# Nanobody design against a putative glycosyl transferase

The target was a putative glycosyl transferase from Enterobacteriaceae, possibly a single domain of the full protein. Its binding site combined several loops with the neighbouring helices.

Target sequence: MKILVYGINYSPELTGIGKYTGEMVEWMARQGHEVRVITAPPYYPEWQVGVNYSSWRYRREEGDATVWRCPLYVPKQPSTLKRLMHLGSFALSSFFPLMAQRRWKPDRIIGVVPTLFCTPGCAC

Starting nanobody: QVQLQESGGGLVQAGGSLRLSCAASGNTDSIIEYGWYRQAPGKEREFVAAIDYKGGTHYADSVKGRFTISRDNAKNTVYLQMNSLKPEDTAVYYCASNQGFYWGQGTQVTVSS

Predicted structure:
Amino acid sequence: MKILVYGINYSPELTGIGKYTGEMVEWMARQGHEVRVITAPPYYPEWQVGVNYSSWRYRREEGDATVWRCPLYVPKQPSTLKRLMHLGSFALSSFFPLMAQRRWKPDRIIGVVPTLFCTPGCAC
Amino acid sequence: QVQLQESGGGLVQAGGSLRLSCAASGNTDSIIEYGWYRQAPGKEREFVAAIDYKGGTHYADSVKGRFTISRDNAKNTVYLQMNSLKPEDTAVYYCASNQGFYWGQGTQVTVSS
Repeated sequence: MKILVYGINYSPELTGIGKYTGEMVEWMARQGHEVRVITAPPYYPEWQVGVNYSSWRYRREEGDATVWRCPLYVPKQPSTLKRLMHLGSFALSSFFPLMAQRRWKPDRIIGVVPTLFCTPGCAC
Repeated sequence: QVQLQESGGGLVQAGGSLRLSCAASGNTDSIIEYGWYRQAPGKEREFVAAIDYKGGTHYADSVKGRFTISRDNAKNTVYLQMNSLKPEDTAVYYCASNQGFYWGQGTQVTVSS
């Protein structure tokens, strides 16, 4: 099965939704599914991009799944407004990689949102 | 909406211990994770510890082994047990939830030499 996972938090984050999304993707790959992930560099909970990652560049990674890391705004001191700008920056930067997956024709799309509404249509 | 209130701050001697509490109120069913952050005078706010909805924890390297985060879901409260305190731990400690959507007003911790 071709599964597209779209979410701002992912492995190698060590706690929260990013950790558990990473575990979910690993499990799906072990079941023989072809998995692609559109996500950001790791930044949570430190609110600082991980040492080997960039907030400025697109990056494609191969492993259990094919992963696209999209650039985004990562505030050092998040607030309600900065969190919305942070989420918006990811939504904008992930638009083209997300639309490019239409040619791959995924059988399922899973949207993972850390603190906002999860749209049922994306997972169903 | 969610309100967070820190308590338990104060003055303590180096090598001592202190336990911070953060009580959540309001729409607490929407809370999925907690974090502790701190800001020393003249410095940027920095991450201290986090606990997620499955009880997974993560700590900053500077506090690992000395600080313990825990939560009591029945009381909607998160705790930070701070042991082996150093003067460098002096800061205002902030409780945050839902990846920084909600913040407390902070509690002062002062560690004297």

Numbering runs sequentially along each chain and follows no antibody scheme. At the start, the binder's CDR2 lay against target L14, T15, G16 and Y20, its CDR1 and framework met the Y44–W47 loop, and its CDR3 reached toward R83 and P114. All structures and outcomes here were computed predictions, with nothing measured. Each round's replacements were made in the best binder so far, called the working design.

## Round 1: I32→K + A50→H + G100→D

For this variant, predicted binding stayed about the same, so the starting nanobody remained the working design. Binder H50 traded alanine's contact with target P45 for hydrogen bonds to T15 and Y44. The new D100 bonded to target W47, and K32 rested on target T115. However, the binder shifted, and its E33 and D52 lost bonds to target Y44, T15 and G16, perhaps cancelling the gains.

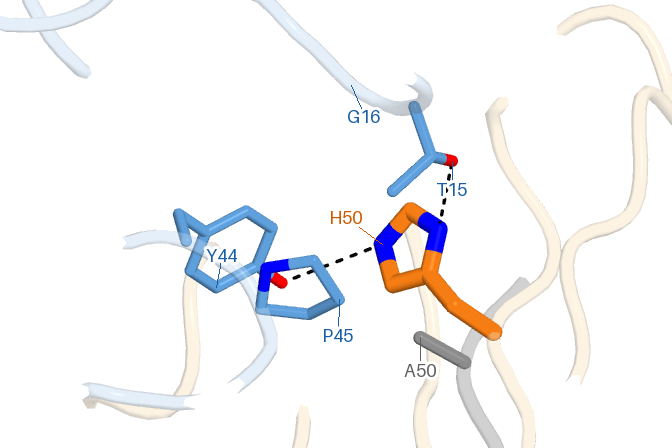
A50→H, with the old side chain in gray, the new one in orange, and target T15, G16, Y44 and P45 in blue. Each close-up shows one of several predicted models, with close polar atoms joined by dashes; the text follows the consensus of the predictions, so the two can differ.

## Round 2: G56→S + G100→V

The working design was predicted to bind better than this variant and was retained. Binder S56 added hydrogen bonds to target K19 and the L14 backbone, and V100 settled against target W47, while Q99 lost touch with target P114. These mostly added contacts did not explain the decline.

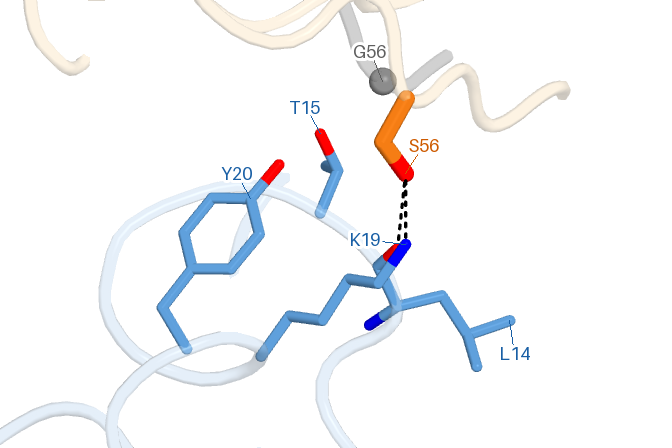
G56→S beside target L14, T15, K19 and Y20.

## Round 3: I32→A + E33→D

Introducing this pair raised predicted affinity, and the variant became the working design. Binder D33 kept the hydrogen bond to target Y44 with a shorter side chain, and A32 gave up only glancing contacts. Elsewhere, binder Y53 reached target I17, while Q99 lost its bond to target N9. A less bulky CDR1 may have let CDR2 sit closer, but neither replacement was tested alone.

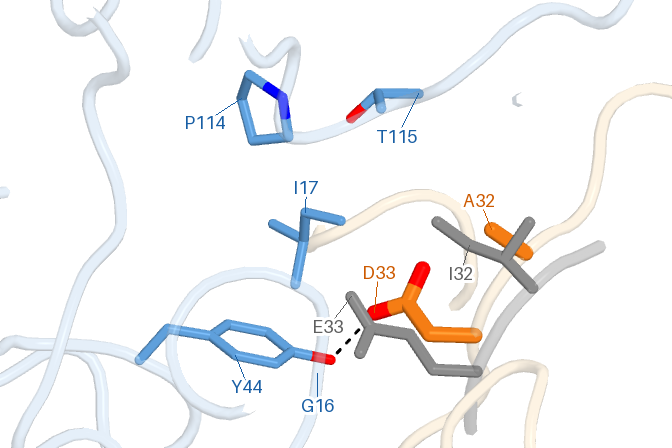
I32→A and E33→D near target I17, Y44, P114 and T115.

## Round 4: A32→I + A50→I + Y53→W + G100→S

Tighter binding was computed for this set, and all four replacements were carried forward. Binder I50 spanned target T15, Y44 and P45, where alanine had reached only P45. The broader ring of W53 covered target G16 as well as I17 and Y20, plausibly because glycine leaves room for a flat ring to approach the backbone.

Binder S100 gained a hydrogen bond to target W47, and the restored I32 only grazed target I17. Binder Q99 regained its bond to target N9, although D52 and G56 lost theirs to target T15. Better filling of the interface may have outweighed those losses.

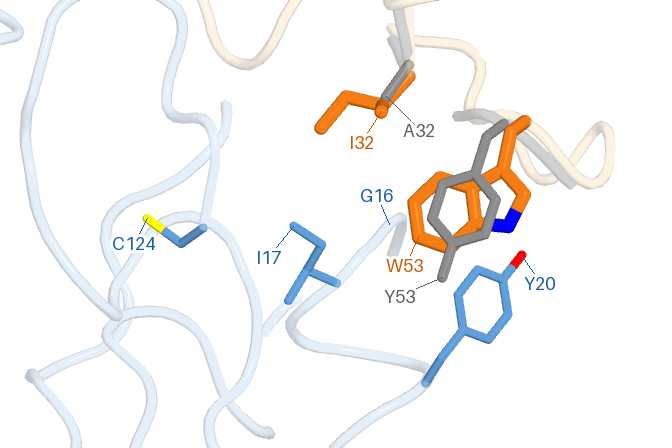
Y53→W and A32→I near target G16, I17 and Y20.

## Round 5: K54→W + S100→W + F101→S

These replacements were expected to lower affinity sharply and were dropped. Binder W54 lay on target Y20 as lysine had, while W100 touched target W47 and P78 without serine's hydrogen bond. Binder S101 bonded to target R83 but gave up the aromatic packing on T80 and R83. The added bulk may have displaced other parts of the binder, since its W53 left target G16 and I17, and its E44 lost a salt bridge to target K76.

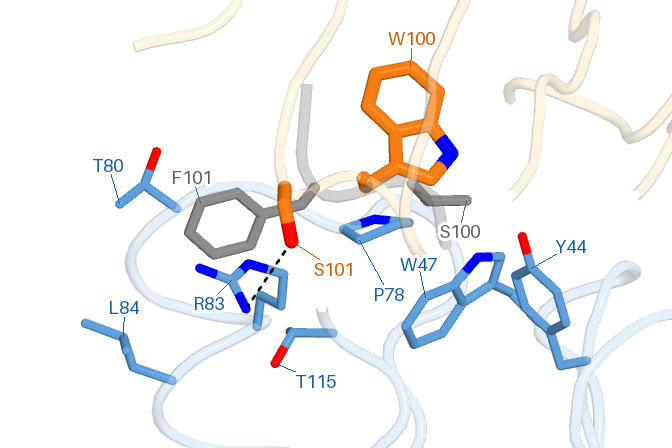
S100→W and F101→S among target W47, P78, T80 and R83.

## Round 6: I50→S + W53→I + S100→Q

Upon these replacements, the complex was predicted to form far less readily, and the working design stood. The variant could not be placed reliably on the target, so its contacts were unknown. It lacked the side chains that had covered target T15, Y44 and P45, lain across G16, I17 and Y20, and bonded to W47.

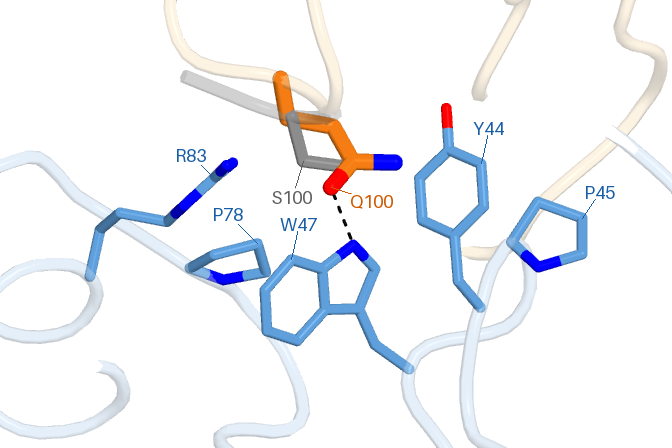
S100→Q with target Y44, W47, P78 and R83.

## Round 7: I50→A + W53→L

For this variant, predicted binding deteriorated, and neither replacement was kept. Binder A50 held target P45 but no longer reached T15 or Y44. Binder L53 found no lasting contact where tryptophan had covered target G16, I17 and Y20. Both new residues were nonpolar, which suggested that size and shape mattered beyond hydrophobicity.

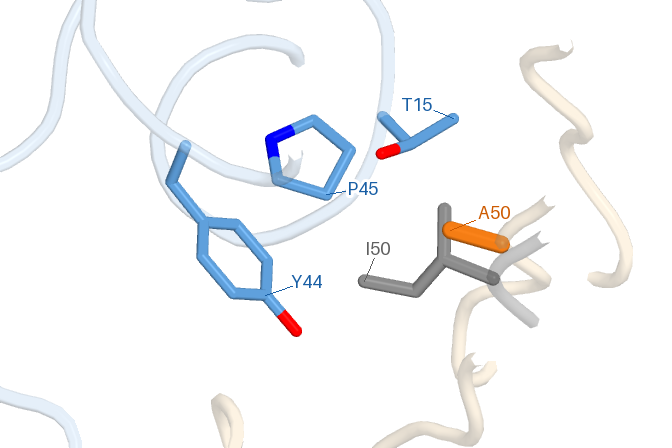
I50→A facing target T15, Y44 and P45.

## Round 8: W53→L + N98→D + S100→N

The working design remained by far the better binder in the prediction. Binder L53 again lost tryptophan's contacts, and Y37 came away from target W47. Yet N100 preserved the hydrogen bond to target W47, and D98, like asparagine before it, only brushed target R83. Its negative charge formed no salt bridge there and may have been a burden.

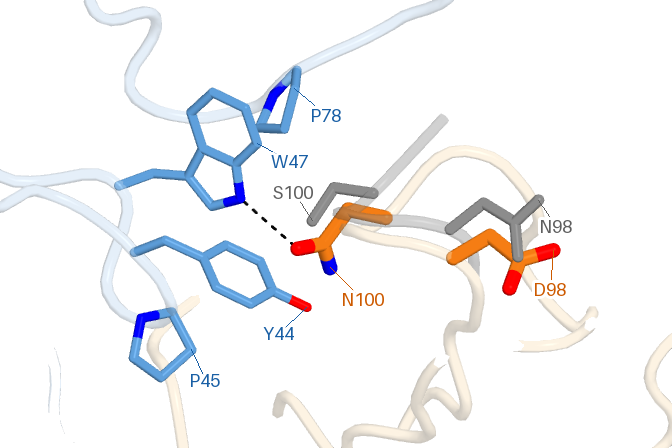
S100→N and N98→D near target Y44, P45, W47 and P78.

## Round 9: D33→I + W53→L + K54→H + H58→L

Introducing these replacements greatly lowered modelled affinity, so they were discarded. Binder I33 and L58 still touched the target, but their hydrocarbon side chains could not keep the hydrogen bonds to target Y44 and E46, respectively. Binder H54 stayed on target Y20, while L53 made no stable contact and D52 lost target G16. Lost polar bonds probably compounded the missing ring.

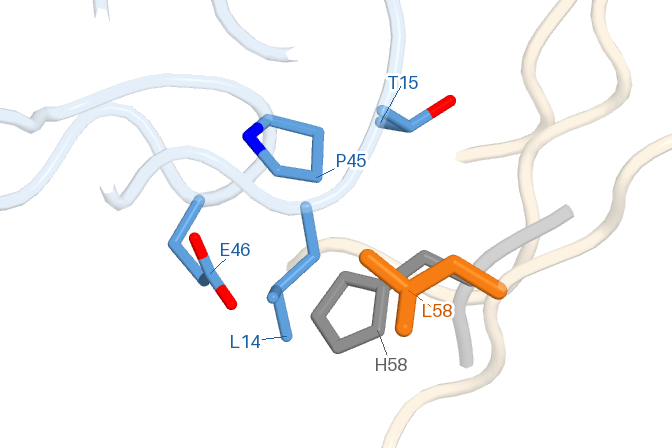
H58→L beside target L14, T15, P45 and E46.

## Round 10: K54→R + G56→L + F101→Y

Tighter binding was computed for this variant, which became the working design. Binder R54 kept lysine's contact with target Y20 and added a salt bridge to E23, plausibly through arginine's longer reach. Binder Y101 stayed against target R83 and exchanged T80 for L116, while L56 only skimmed target L14, T15 and K19. Binder I32 also settled onto target I17, and D52 let go of target Y20. The gain could not be assigned to any one replacement.

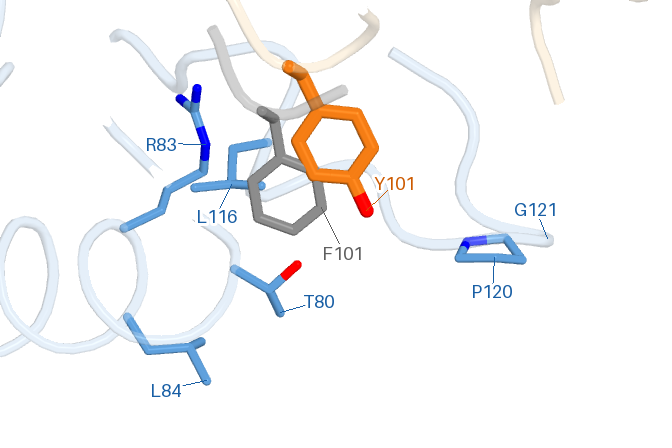
F101→Y among target T80, R83, L84 and L116.

## Round 11: L56→V + Q99→L + Y101→A

This set was expected to leave affinity roughly intact, and the working design was unchanged. Binder L99 lost glutamine's bond to target N9 but gained contact with P114 and kept its backbone bonds to Y44 and R83. Binder V56 leaned on target T15 and K19, whereas A101 gave up the ring's packing on target R83 and L116. Gains and losses may have balanced.

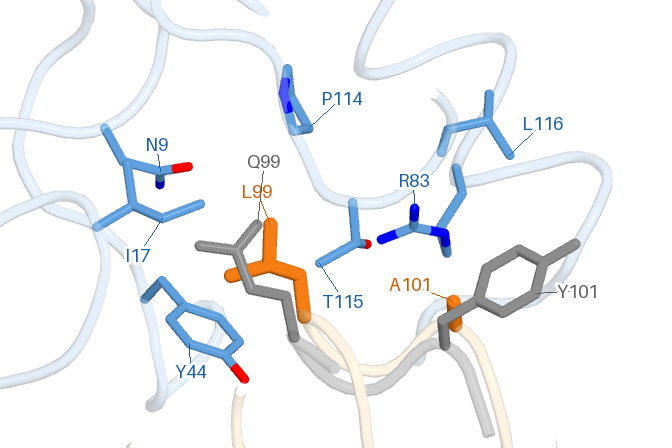
Q99→L and Y101→A near target N9, Y44, R83, P114 and L116.

## Round 12: D52→N + N98→L + S100→G + Y101→S

With these replacements, the modelled complex formed much less readily, and none was kept. Binder N52 bonded to target Y20 instead of the G16 backbone. Beside it, W53 lost target G16 and I17, and R54 lost its salt bridge. In CDR3, L98 remained marginal, G100 lacked serine's bonds to target W47 and R83, and S101 hardly reached the target. Both loops appeared to have loosened.

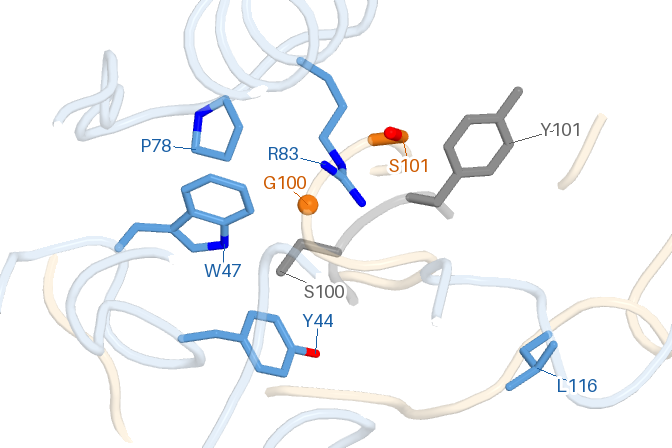
S100→G and Y101→S near target W47, P78, R83 and L116.

## Round 13: S30→M + I50→F + D52→E + Y101→H

For this variant, predicted binding deteriorated severely, leaving the working design in place. Binder F50 and H101 kept their predecessors' partners, H101 added a bond to target R83, and M30 made no lasting contact. The longer E52 left target T15 and G16 to bond with Y20, and binder W53 again lost target G16 and I17. Keeping the negative charge at position 52 was apparently not enough to hold CDR2 in place.

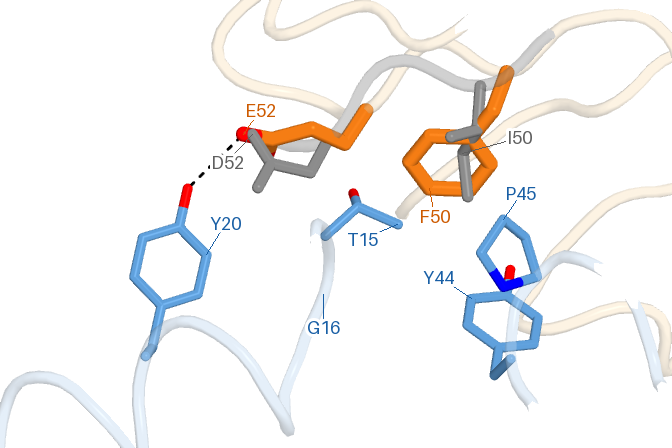
I50→F and D52→E beside target T15, G16, Y20, Y44 and P45.

## Round 14: W53→L + R54→H + S100→G + Y101→F

The working design was predicted to bind far better than this variant and was retained. Binder L53 disengaged, H54 lost the salt bridge to target E23, G100 lost the bonds to target W47 and R83, and F101 kept target R83 but not L116. A renewed bond from binder D52 to target Y20 seemingly could not compensate.

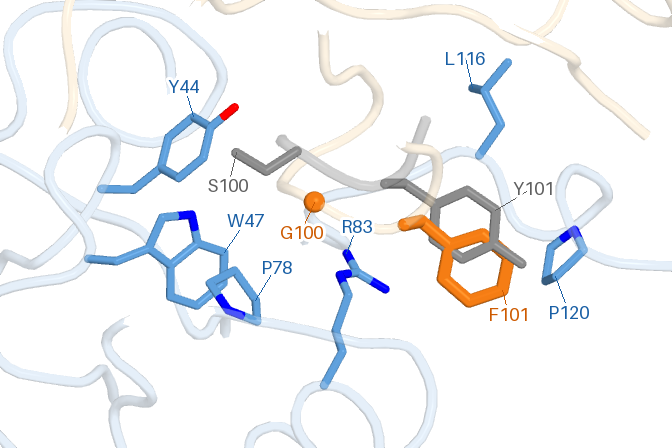
S100→G and Y101→F near target W47, P78, R83 and L116.

## Round 15: W53→L + L56→G + Q99→I + S100→G

Introducing this set lowered predicted affinity steeply, and it was not adopted. Binder I99 nestled among target I17, Y44, W47 and P114, but positions 99 and 100 lost their hydrogen bonds to target N9, Y44, W47 and R83. Binder G56 remained peripheral, and L53 again had no stable partner. Unlike leucine in round 11, the nonpolar residue at 99 came without the backbone bonds, which may have contributed.

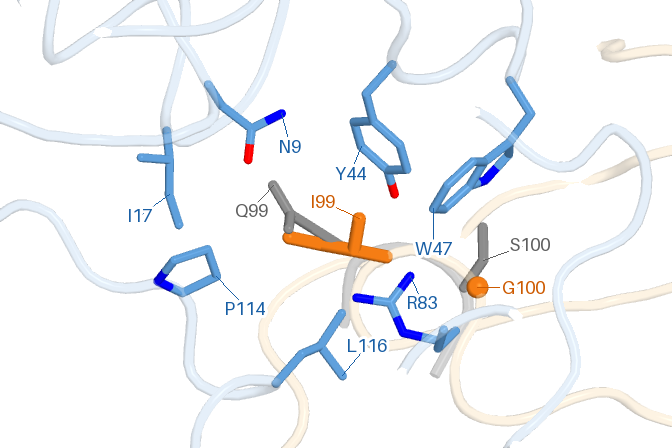
Q99→I and S100→G among target N9, I17, Y44, W47, R83 and P114.

## Round 16: I32→Q + D52→L + R54→E

These replacements were expected to lower affinity greatly and were set aside. Binder Q32 bonded to target T115, but L52 could not make aspartate's bond to the target G16 backbone. Binder E54 bonded to target Y20 and lost the salt bridge to E23, which its reversed charge would tend to repel. Between positions 52 and 54, W53 lost its hold on target G16, I17 and Y20.

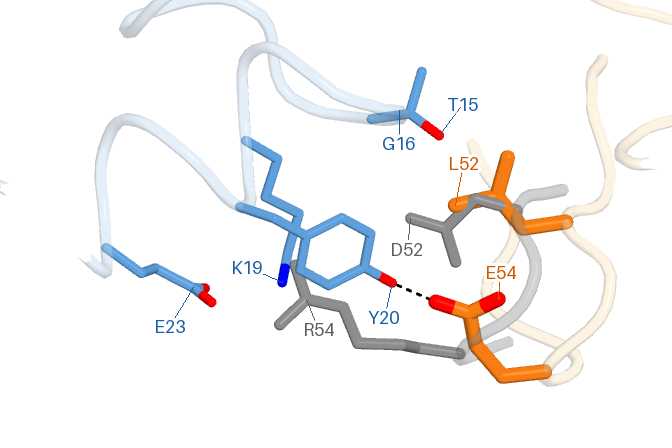
D52→L and R54→E beside target T15, G16, Y20 and E23.

## Round 17: H58→I + S100→A + Y101→D

Upon these replacements, the complex was computed to form far less readily, and the working design stood. Binder I58 lost target P45 and the hydrogen bond to E46, while A100 touched target W47 and P78 without serine's bonds. Binder D101 formed a salt bridge with target R83 in place of the ring's packing. That charge pair apparently did not offset the combined losses.

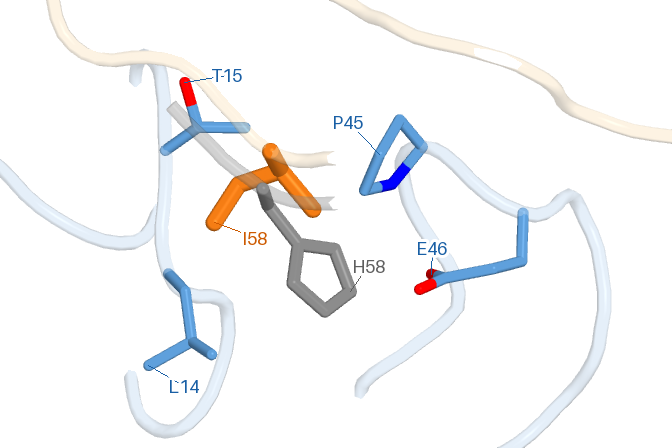
H58→I beside target L14, T15, P45 and E46.

## Round 18: I50→A + W53→L + R54→Y

Much weaker binding was computed for this variant, so it was not kept. As in round 7, binder A50 reached only target P45, and L53 had no lasting contact. Binder Y54 stayed on target Y20 but could not form the salt bridge with E23. That may explain the larger drop here, although the two rounds began from different working designs.

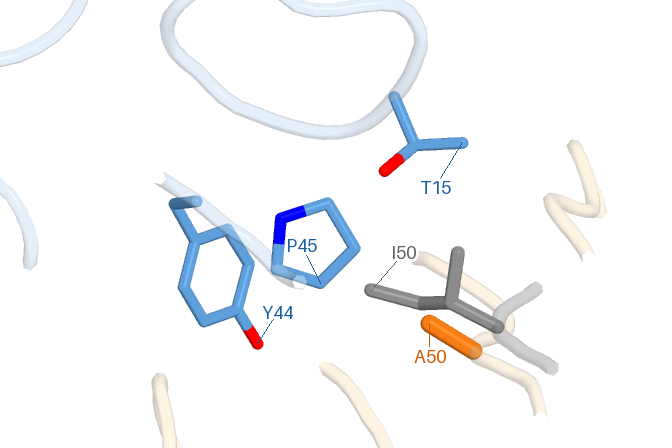
I50→A with target T15, Y44 and P45.

## The final design

The best design came from round 10 and was predicted to bind far better than the starting nanobody. It carried E33→D + A50→I + Y53→W + K54→R + G56→L + G100→S + F101→Y.

Final sequence: QVQLQESGGGLVQAGGSLRLSCAASGNTDSIIDYGWYRQAPGKEREFVAIIDWRGLTHYADSVKGRFTISRDNAKNTVYLQMNSLKPEDTAVYYCASNQSYYWGQGTQVTVSS

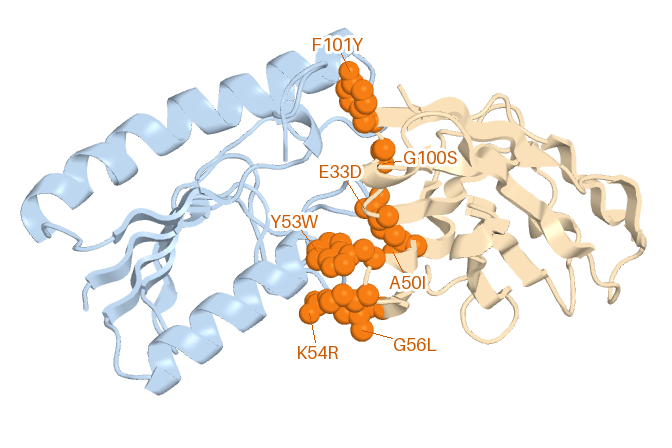
The whole final complex, with the target in pale blue, the binder in pale orange, and side chains that differ from the start as orange spheres.

## What this target wants from a binder

Because replacements always came in groups, the preferences at each position are inferences. In CDR2, the predictions favored a large aromatic residue, W53, over target G16, I17 and Y20, and a short acidic one, D52, at the target G16 backbone. Every variant that replaced D52 also disturbed W53. Around this pair, they favored hydrophobic I50 across target T15, Y44 and P45, positive R54 near target E23, and hydrogen-bonding H58 at target E46.

Elsewhere, the predictions favored small polar side chains, with D33 bonded to target Y44 and S100 to target W47, while framework Y37 and F47 supported the same target loop. Binder Y101 lay on target R83 and L116, although positions 56, 99 and 101 tolerated a joint change that preserved the backbone bonds of residue 99.

The predictions disfavored variants with aliphatic residues at binder position 53, replacements for D52, loss of the positive charge at 54, or nonpolar residues at 33, 58 or 100. Added contacts elsewhere did not rescue predicted binding once W53's packing was lost.